Antibody Fv designs against a DUF503 domain-containing protein from Poribacteria bacterium

Target sequence: MVVGICTLYLVLPSGSSLKEKRQVVNSIRDRIKSRYNVSIAEVDNHNSIRQITIGIACVSNSLGHARKIMSNIIEFVGQNYIYETFDYEVEII

Starting Fv, numbered sequentially along each chain: VH: DVQLQESGPSLVKPSQTLSLTCSVTGDSVGDGFSSWIRKFPGNRLEYMGYVLNPRKIYYNPSLKSRISITRDTSKNQYYLDLNSVTTEDTATYYCANGNPYYWGQGTLVTVSA VL: DIVLTQSPATLSVTPGNSVSLSCRASQSVQGFLHWYQQKSHESPRLLIKAATTLVSGIPSRFSGSGSGTDFTLSINSVETEDFGMYFCQQGGSRPYTFGGGTKLEIK

Co-folded model of the target and the binder:
């Protein structure tokens, strides 16, 4: 049994509001949960207007499957949201 | 509009520490990635590292024992310290914000005896 | 580290003609591929972000395409102000890396 862990780091464009951040966070969470069997939440920087830190976890019996799920999520977020900066970390334990 | 400006010495001797300052206007240095990038003679670019917040700092492994990137939010500045330089560290140094969307003008640093 | 290979190293073109510049990654960069123009004595200017998105203020003659490992910057009807260096950069996997560049020069 392996656990895939992905942390996403987004920085929204200058001039963003807290309302806009909440909309982005909610959209990411809802769309990822509807497409993938993962646990997902904002895990840091809740008071930041521009910084978003999202944690994602999955359970799998395969390193390859866990990596593929995380790669698909990363690509999906990177292609479907407006941001100034995007980074991520993936860890399989 | 975000503007970044590098400042510091243009000549550094081998074995010394190269220290540069990036002054940021039009945005808060604490809100985004504070990055350094360098361009060597011959147009090769190297991403050196970033600070996003105190818990998220990244240095290129090729530099990690020599590099430090720090910020002073009260001055809206961030800094590069590169220790134990050699002539191979001769490059144009850029500060950058974003990934990286906004670049400073660049400052040439020559490492020479 | 992800190696980005740009080709050709130098591209000579008569203004008015169209060109395509190639960037090939050693492994997938998941669409986090950016294109910059750098003219002599200037800082890099972002043209295309995330493989295909034209940055505001950049002329529509610039376009980007590709996914995975193979990416193309296209310039339709090159103008004299377009000559200079072009770099690709991947921003999806640390360390972020840059291609070696393509010099676009007048024929």
């Amino acid at each position: 049994m392996v656990v895939g862990i992905c942390t996403l780091y987004l920085v929204l464009p200058s001039g963003s509001s807290l309302k806009e951040k909440r909309q982005v966070v909610n959209s990411i969470r809802d769309r990822i949960k509807s497409r993938y069997n993962v646990s997902i939440a904002e895990v840091d920087n809740h008071n930041s207007i521009r910084q978003i830190t999202i944690g994602i976890a999955c359970v799998s019996n395969s390193l390859g499957h866990a990596r593929k799920i995380m790669s698909n999520i990363i690509e999906f977020v990177g292609q479907n949201y407006i941001y100034e900066t995007f980074d991520y970390e993936v860890e399989i334990i | 509009d975000v503007q970044l400006q590098e400042s510091g010495p243009s000549l550094v001797k081998p074995s010394q520490t190269l220290s540069l300052t990036c002054s940021v206007t039009g945005d808060s240095v604490g809100d985004g990635f504070s990055s350094w990038i360098r361009k060597f003679p011959g147009n090769r670019l190297e991403y050196m590292g970033y600070v996003l917040n105190p818990r998220k700092i990244y240095y290129n492994p090729s530099l990690k024992s020599r590099i430090s990137i720090t910020r002073d939010t009260s001055k809206n500045q961030y800094y590069l310290d590169l220790n134990s330089v050699t002539t191979e560290d001769t490059a144009t140094y850029y500060c950058a914000n974003g990934n990286p969307y906004y670049w400073g003008q660049g400052t040439l640093v020559t490492v020479s005896a | 580290d992800i190696v980005l290979t740009q080709s050709p190293a130098t591209l000579s073109v008569t203004p008015g003609n169209s060109v395509s510049l190639s960037c090939r990654a050693s492994q997938s960069v998941q669409g986090f591929l950016h294109w910059y123009q750098q003219k002599s004595h200037e800082s890099p200017r972002l043209l295309i972000k995330a493989a295909t998105t034209l940055v505001s203020g950049i002329p529509s003659r610039f376009s980007g395409s590709g996914s995975g490992t193979d990416f193309t910057l296209s310039i339709n009807s090159v103008e004299t102000e377009d000559f200079g260096m072009y770099f690709c950069q991947q921003g999806g996997s640390r360390p972020y890396t840059f291609g070696g560049g393509t010099k676009l020069e007048i024929k």

All structures and binding effects here were computed, and none was tested experimentally.

1. Heavy-chain N99E with light-chain F32I and Y96G was predicted to be severely damaging relative to the starting Fv, the initial template. Heavy-chain Asn99 had hydrogen-bonded to the target's Phe86 backbone, light-chain Phe32 had rested against target Ile74, Gly78 and Phe86, and light-chain Tyr96 had hydrogen-bonded to target Asp87. The new complex could not be modelled reliably, and no single edit could be blamed.

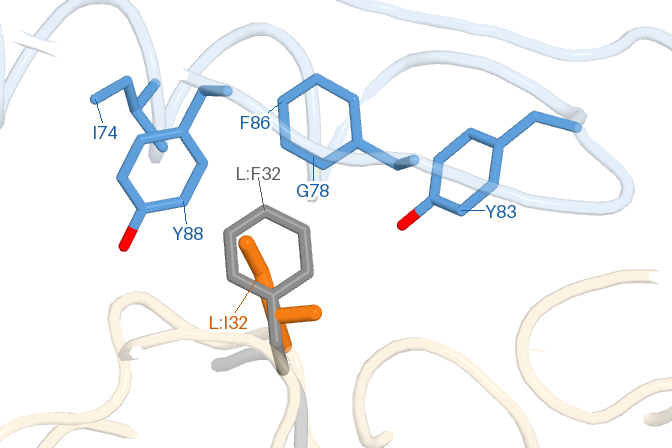
Light-chain F32I, with the old side chain gray, the new one orange, and target residues including Ile74, Gly78 and Phe86 blue. Throughout, dashed lines are the polar contacts of just the one model drawn; the text goes by what most predictions agree on, which may be fewer bonds.

2. Heavy-chain D31Y was expected to hurt. The original aspartate had lain against the target's Arg50 and formed a salt bridge with it. A bulky ring may have fitted poorly in place of that small polar group, though the new binding mode was too uncertain to tell.

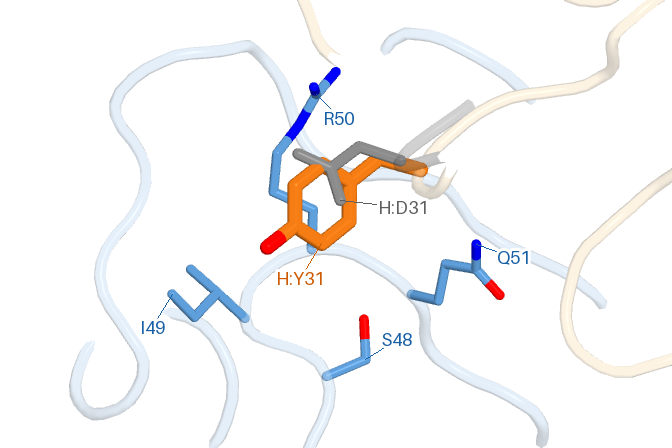
Heavy-chain D31Y near target Arg50 and Gln51.

3. With heavy-chain D31L and Y101R, the modelled interaction got weaker. Leucine offered no polar group to the target's Arg50, while heavy-chain Tyr101 had made no consistent target contact. Again no dependable geometry emerged, so the template stayed unchanged.

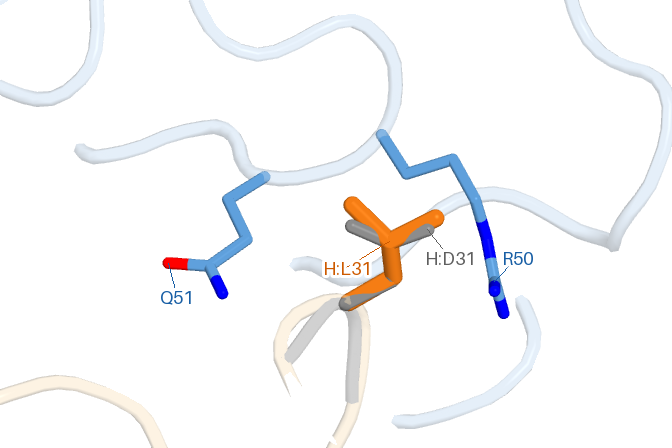
Heavy-chain D31L beside target Arg50 and Gln51.

4. Heavy-chain D31W, G32P and G98N together were predicted to be deleterious. Besides replacing the aspartate at target Arg50, they removed two glycines that had grazed the target, Gly32 at its Val11 and Gln51 and Gly98 at its Glu84 and Thr85. Added bulk or stiffer loops might have been responsible, but the placement was unreliable.

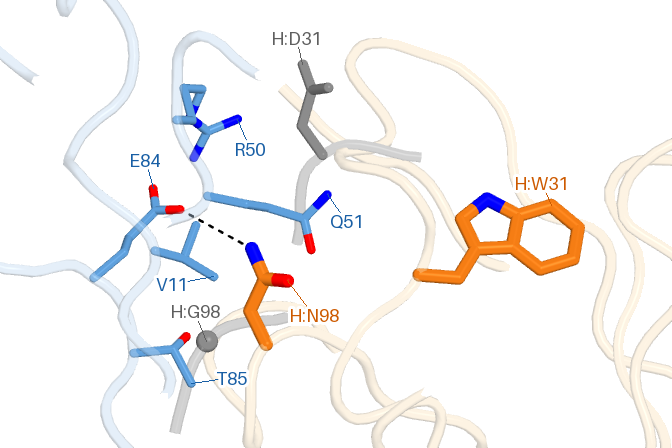
Heavy-chain G98N and D31W with target Arg50, Gln51, Glu84 and Thr85.

5. Light-chain G31A was predicted to be neutral and was not kept. The added methyl turned a glancing contact with the target's helical Gln79 into real packing. Possibly offsetting this, light-chain Gln30 lost hydrogen bonds to target Tyr88 and the Ser71 backbone, and heavy-chain Asn99 came away from target Thr85.

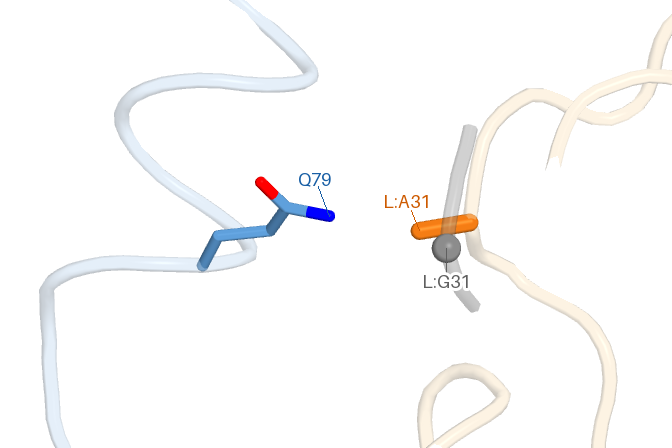
Light-chain G31A next to target Gln79.

6. Light-chain Y96W was expected to give a stronger binder and became the template. In CDR-L3, the tyrosine's hydrogen bond to the target's strand residue Asp87 gave way to packing by the larger indole. Covering that surface was apparently worth more than the bond, even though heavy-chain Asp31 lost its salt bridge to target Arg50 and light-chain Gln30 its bond to target Tyr88.

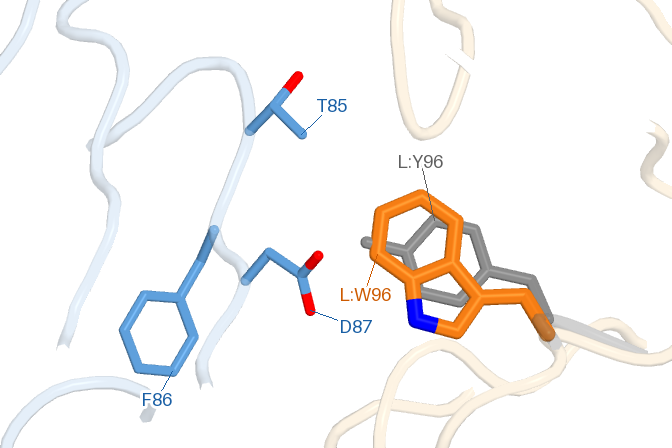
Light-chain Y96W by target Thr85, Phe86 and Asp87.

7. Light-chain Q30L and G31I were predicted to be beneficial, and both were carried forward. In CDR-L1, Leu30 replaced hydrogen bonds to the target's Ser71 with packing against its Ser71 and Glu75. Light-chain Ile31 covered target Glu75, Gly78 and Gln79, where glycine had only brushed the last. Even polar residues expose carbon surface, so this helix face plausibly suited aliphatic side chains, although neither edit was isolated.

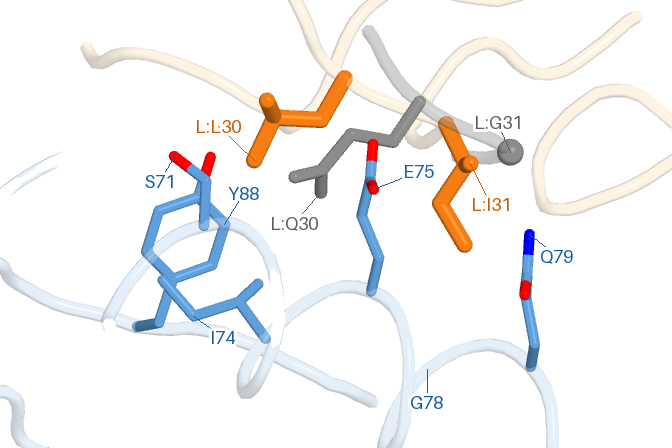
Light-chain Q30L and G31I along target Ser71, Glu75, Gly78 and Gln79.

8. Heavy-chain K56R was predicted to be tolerated, without gain, and the template kept lysine. Like lysine, arginine leaned on the target's Tyr9 and paired with its Glu89, but it also bridged to target Asp87. Meanwhile light-chain Arg94 stopped packing against target Glu89, so the two arginines may simply have shared one acidic patch.

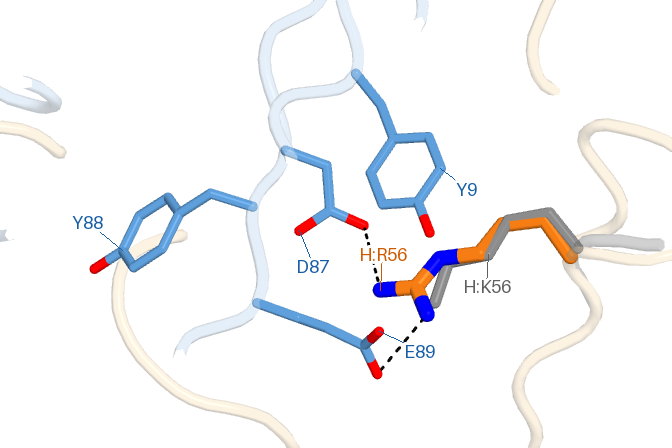
Heavy-chain K56R among target Tyr9, Asp87 and Glu89.

9. Heavy-chain D31N left the modelled interaction about the same and was set aside. Asparagine still lay against the target's Arg50, though a backbone hydrogen bond to its Gln51 disappeared. This template already lacked the aspartate's salt bridge. Alongside the earlier substitutions, the result suggested that a small polar side chain mattered more here than charge.

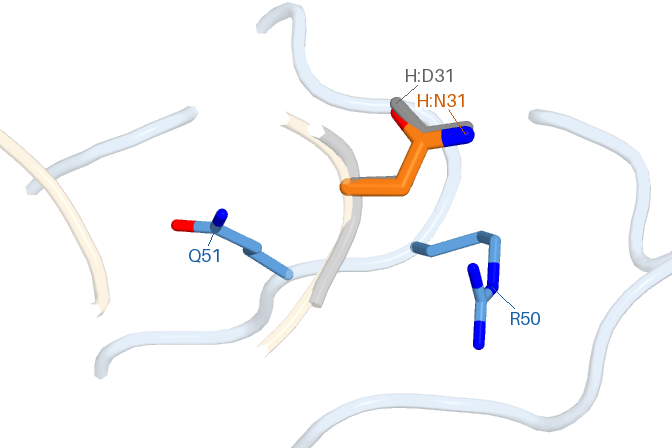
Heavy-chain D31N with target Arg50 and Gln51.

10. The design with light-chain F32L and W96R was expected to be a much weaker binder. Light-chain Phe32 had spanned the target's helix at Ile74 and Gly78 and its strand at Phe86 and Tyr88, whereas leucine reached only the strand. Light-chain Arg96 exchanged packing for a salt bridge with target Asp87, and heavy-chain Leu52 and Asn53 lost hydrogen bonds to target Gln51. The new charge pair seemingly could not repay these losses.

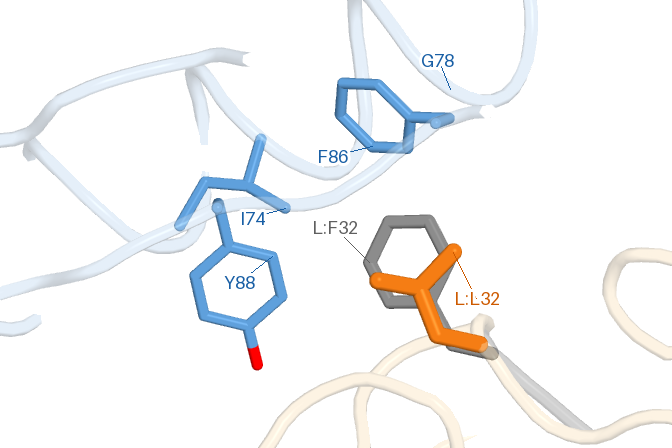
Light-chain F32L facing target Ile74, Gly78, Phe86 and Tyr88.

11. Light-chain F32V alone was predicted to be damaging. Valine lost contact with the target's Ile74, Gly78 and Phe86 and only skimmed its Tyr88. This isolated edit supported the inference that the site needed a large hydrophobic side chain to reach both helix and strand, and phenylalanine stayed.

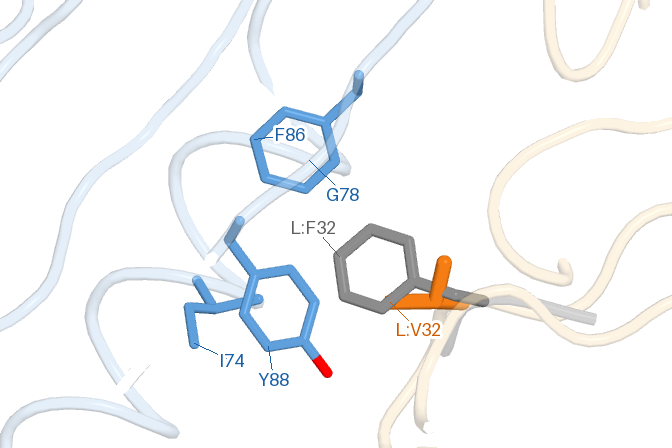
Light-chain F32V opposite target Ile74, Gly78, Phe86 and Tyr88.

12. The modelled interaction got stronger with light-chain R94K, which joined the template. Arginine had formed salt bridges with the target's Asp87 and Glu89, while lysine kept only the one with Asp87. Heavy-chain Arg55 gained packing against target Asp44, but the contacts did not clearly explain the improvement.

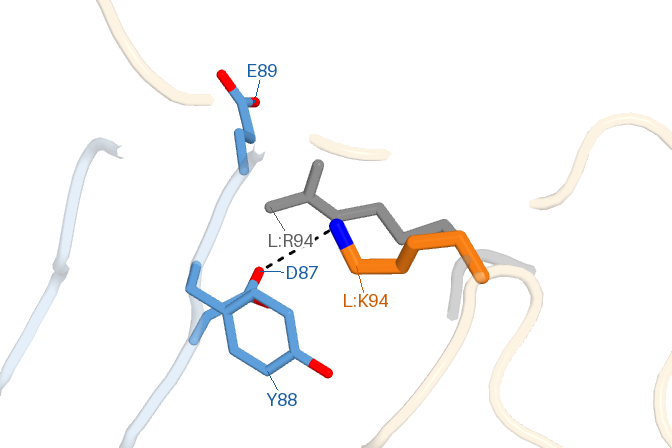
Light-chain R94K near target Asp87, Tyr88 and Glu89.

13. Heavy-chain G98D was expected neither to help nor to hurt, and was not adopted. Where glycine in CDR-H3 had scarcely reached the target's Thr85, aspartate formed a salt bridge with its Arg50 and pressed against its Glu84. Heavy-chain Asp27 no longer sat close to that glutamate, but the new acid did, perhaps cancelling the benefit.

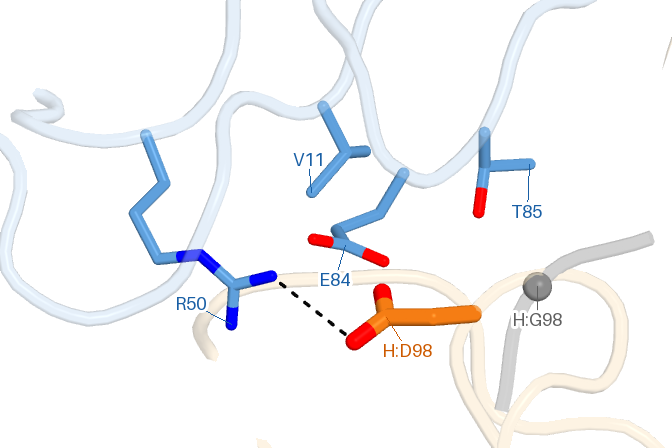
Heavy-chain G98D with target Arg50, Glu84 and Thr85.

14. Heavy-chain F33L, K56R and Y58I were predicted to be advantageous together and formed the next template. Leu33 kept only target Thr85, giving up phenylalanine's contacts with target Val11 and Asp87, while heavy-chain Tyr50 now packed against that aspartate. Heavy-chain Arg56 again bridged target Asp87 and Glu89, and heavy-chain Ile58 lightly touched the glutamate, where tyrosine had made no lasting contact. Light-chain Leu30 also reached target Ile74, and light-chain Lys94 bonded to the target's Tyr88 backbone. Since K56R had been neutral on an earlier template, the gain may have come from the other edits or the combination.

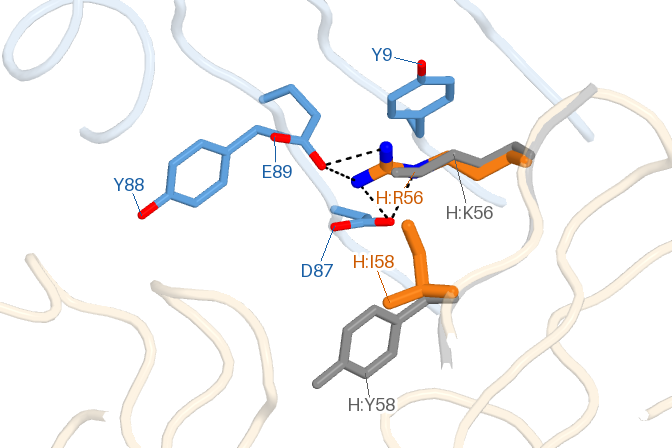
Heavy-chain K56R and Y58I by target Tyr9, Asp87 and Glu89.

15. Light-chain L30Y with F32R was expected to hurt badly. Tyr30 retained target Glu75 but lost the leucine's contacts with target Ser71 and Ile74. Light-chain Arg32 formed a salt bridge with target Glu75 and still met target Phe86 and Tyr88, yet abandoned target Ile74 and Gly78. Reduced packing on the helix was the likely cost, and the design was dropped.

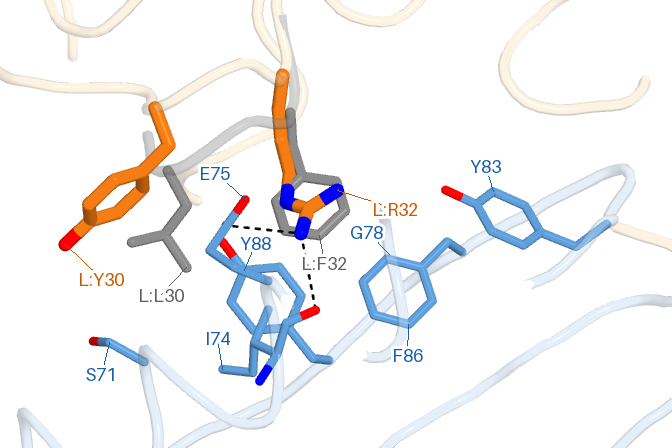
Light-chain F32R and L30Y around target Ile74, Glu75, Gly78 and Phe86.

16. Heavy-chain R55N and G98Y with light-chain G92R made the modelled interaction far weaker. Heavy-chain Asn55 reduced a salt bridge with target Asp44 to a hydrogen bond. Heavy-chain Tyr98 bonded to target Arg50 and lay against target Glu84, and light-chain Arg92 added a hydrogen bond to target Tyr88. However, light-chain Leu30 lost target Ser71 and Ile74, and light-chain Phe32 lost target Gly78. The extra bulk may have shifted the Fv on the helix, though the edits could not be separated.

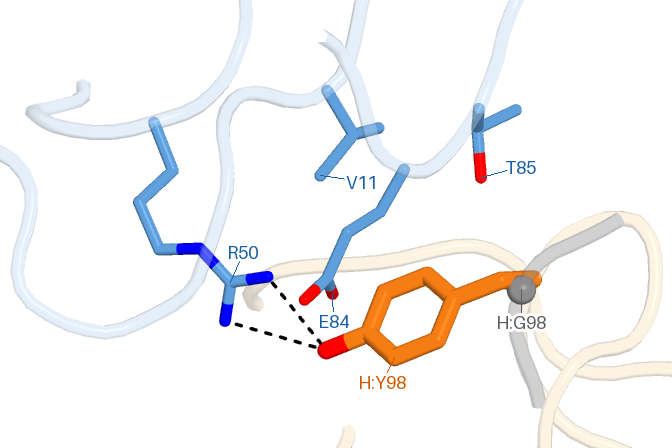
Heavy-chain G98Y beside target Arg50, Glu84 and Thr85.

17. Heavy-chain G32F was predicted to be neutral and was left out. Despite its size, phenylalanine made only the same faint contacts as glycine with the target's Val11, Arg50, Gln51 and Glu84. Small gains and losses occurred elsewhere, but the ring itself apparently found nothing to fill.

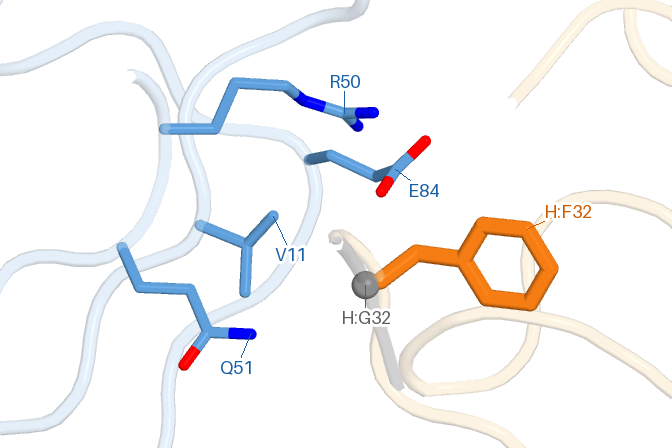
Heavy-chain G32F near target Val11, Arg50, Gln51 and Glu84.

The best overall was design 14, expected to be a much stronger binder than the starting Fv, with a confidently modelled interface. It carried heavy-chain F33L, K56R and Y58I and light-chain Q30L, G31I, R94K and Y96W.

Final sequence: VH: DVQLQESGPSLVKPSQTLSLTCSVTGDSVGDGLSSWIRKFPGNRLEYMGYVLNPRRIIYNPSLKSRISITRDTSKNQYYLDLNSVTTEDTATYYCANGNPYYWGQGTLVTVSA VL: DIVLTQSPATLSVTPGNSVSLSCRASQSVLIFLHWYQQKSHESPRLLIKAATTLVSGIPSRFSGSGSGTDFTLSINSVETEDFGMYFCQQGGSKPWTFGGGTKLEIK

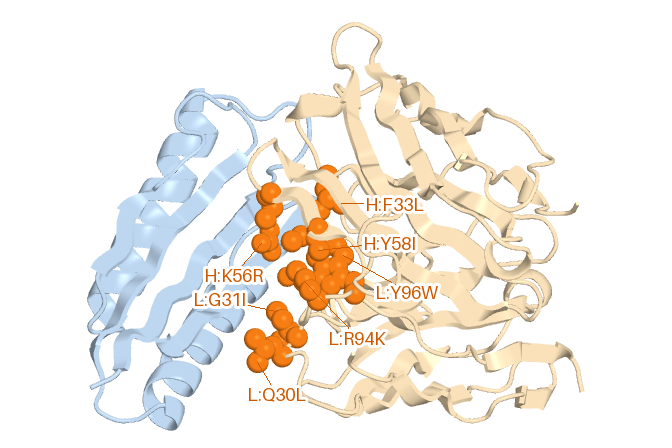
The whole final complex, with the target pale blue, the binder pale orange and side chains that differ from the start as orange spheres.

For this target, the predictions favored hydrophobic coverage of the helix from Ser71 to Gln79 by light-chain Leu30 and Ile31, with light-chain Phe32 reaching from there to target Phe86 and Tyr88. At the target's acidic Asp87 and Glu89, they favored packing by light-chain Trp96 and heavy-chain Tyr50, plus positive charge from light-chain Lys94 and heavy-chain Arg56. A small polar residue suited heavy-chain position 31 beside target Arg50. The best design also retained heavy-chain Arg55 at target Asp44, heavy-chain Leu52 and Asn53 at target Gln51, and light-chain Gly92 at target Tyr88.

The predictions argued against shrinking light-chain Phe32, placing large nonpolar or aromatic residues at heavy-chain position 31, and trading packing for salt bridges. Extra polar contacts alone were no guarantee of better predicted binding, particularly when the light chain lost contact with the helix.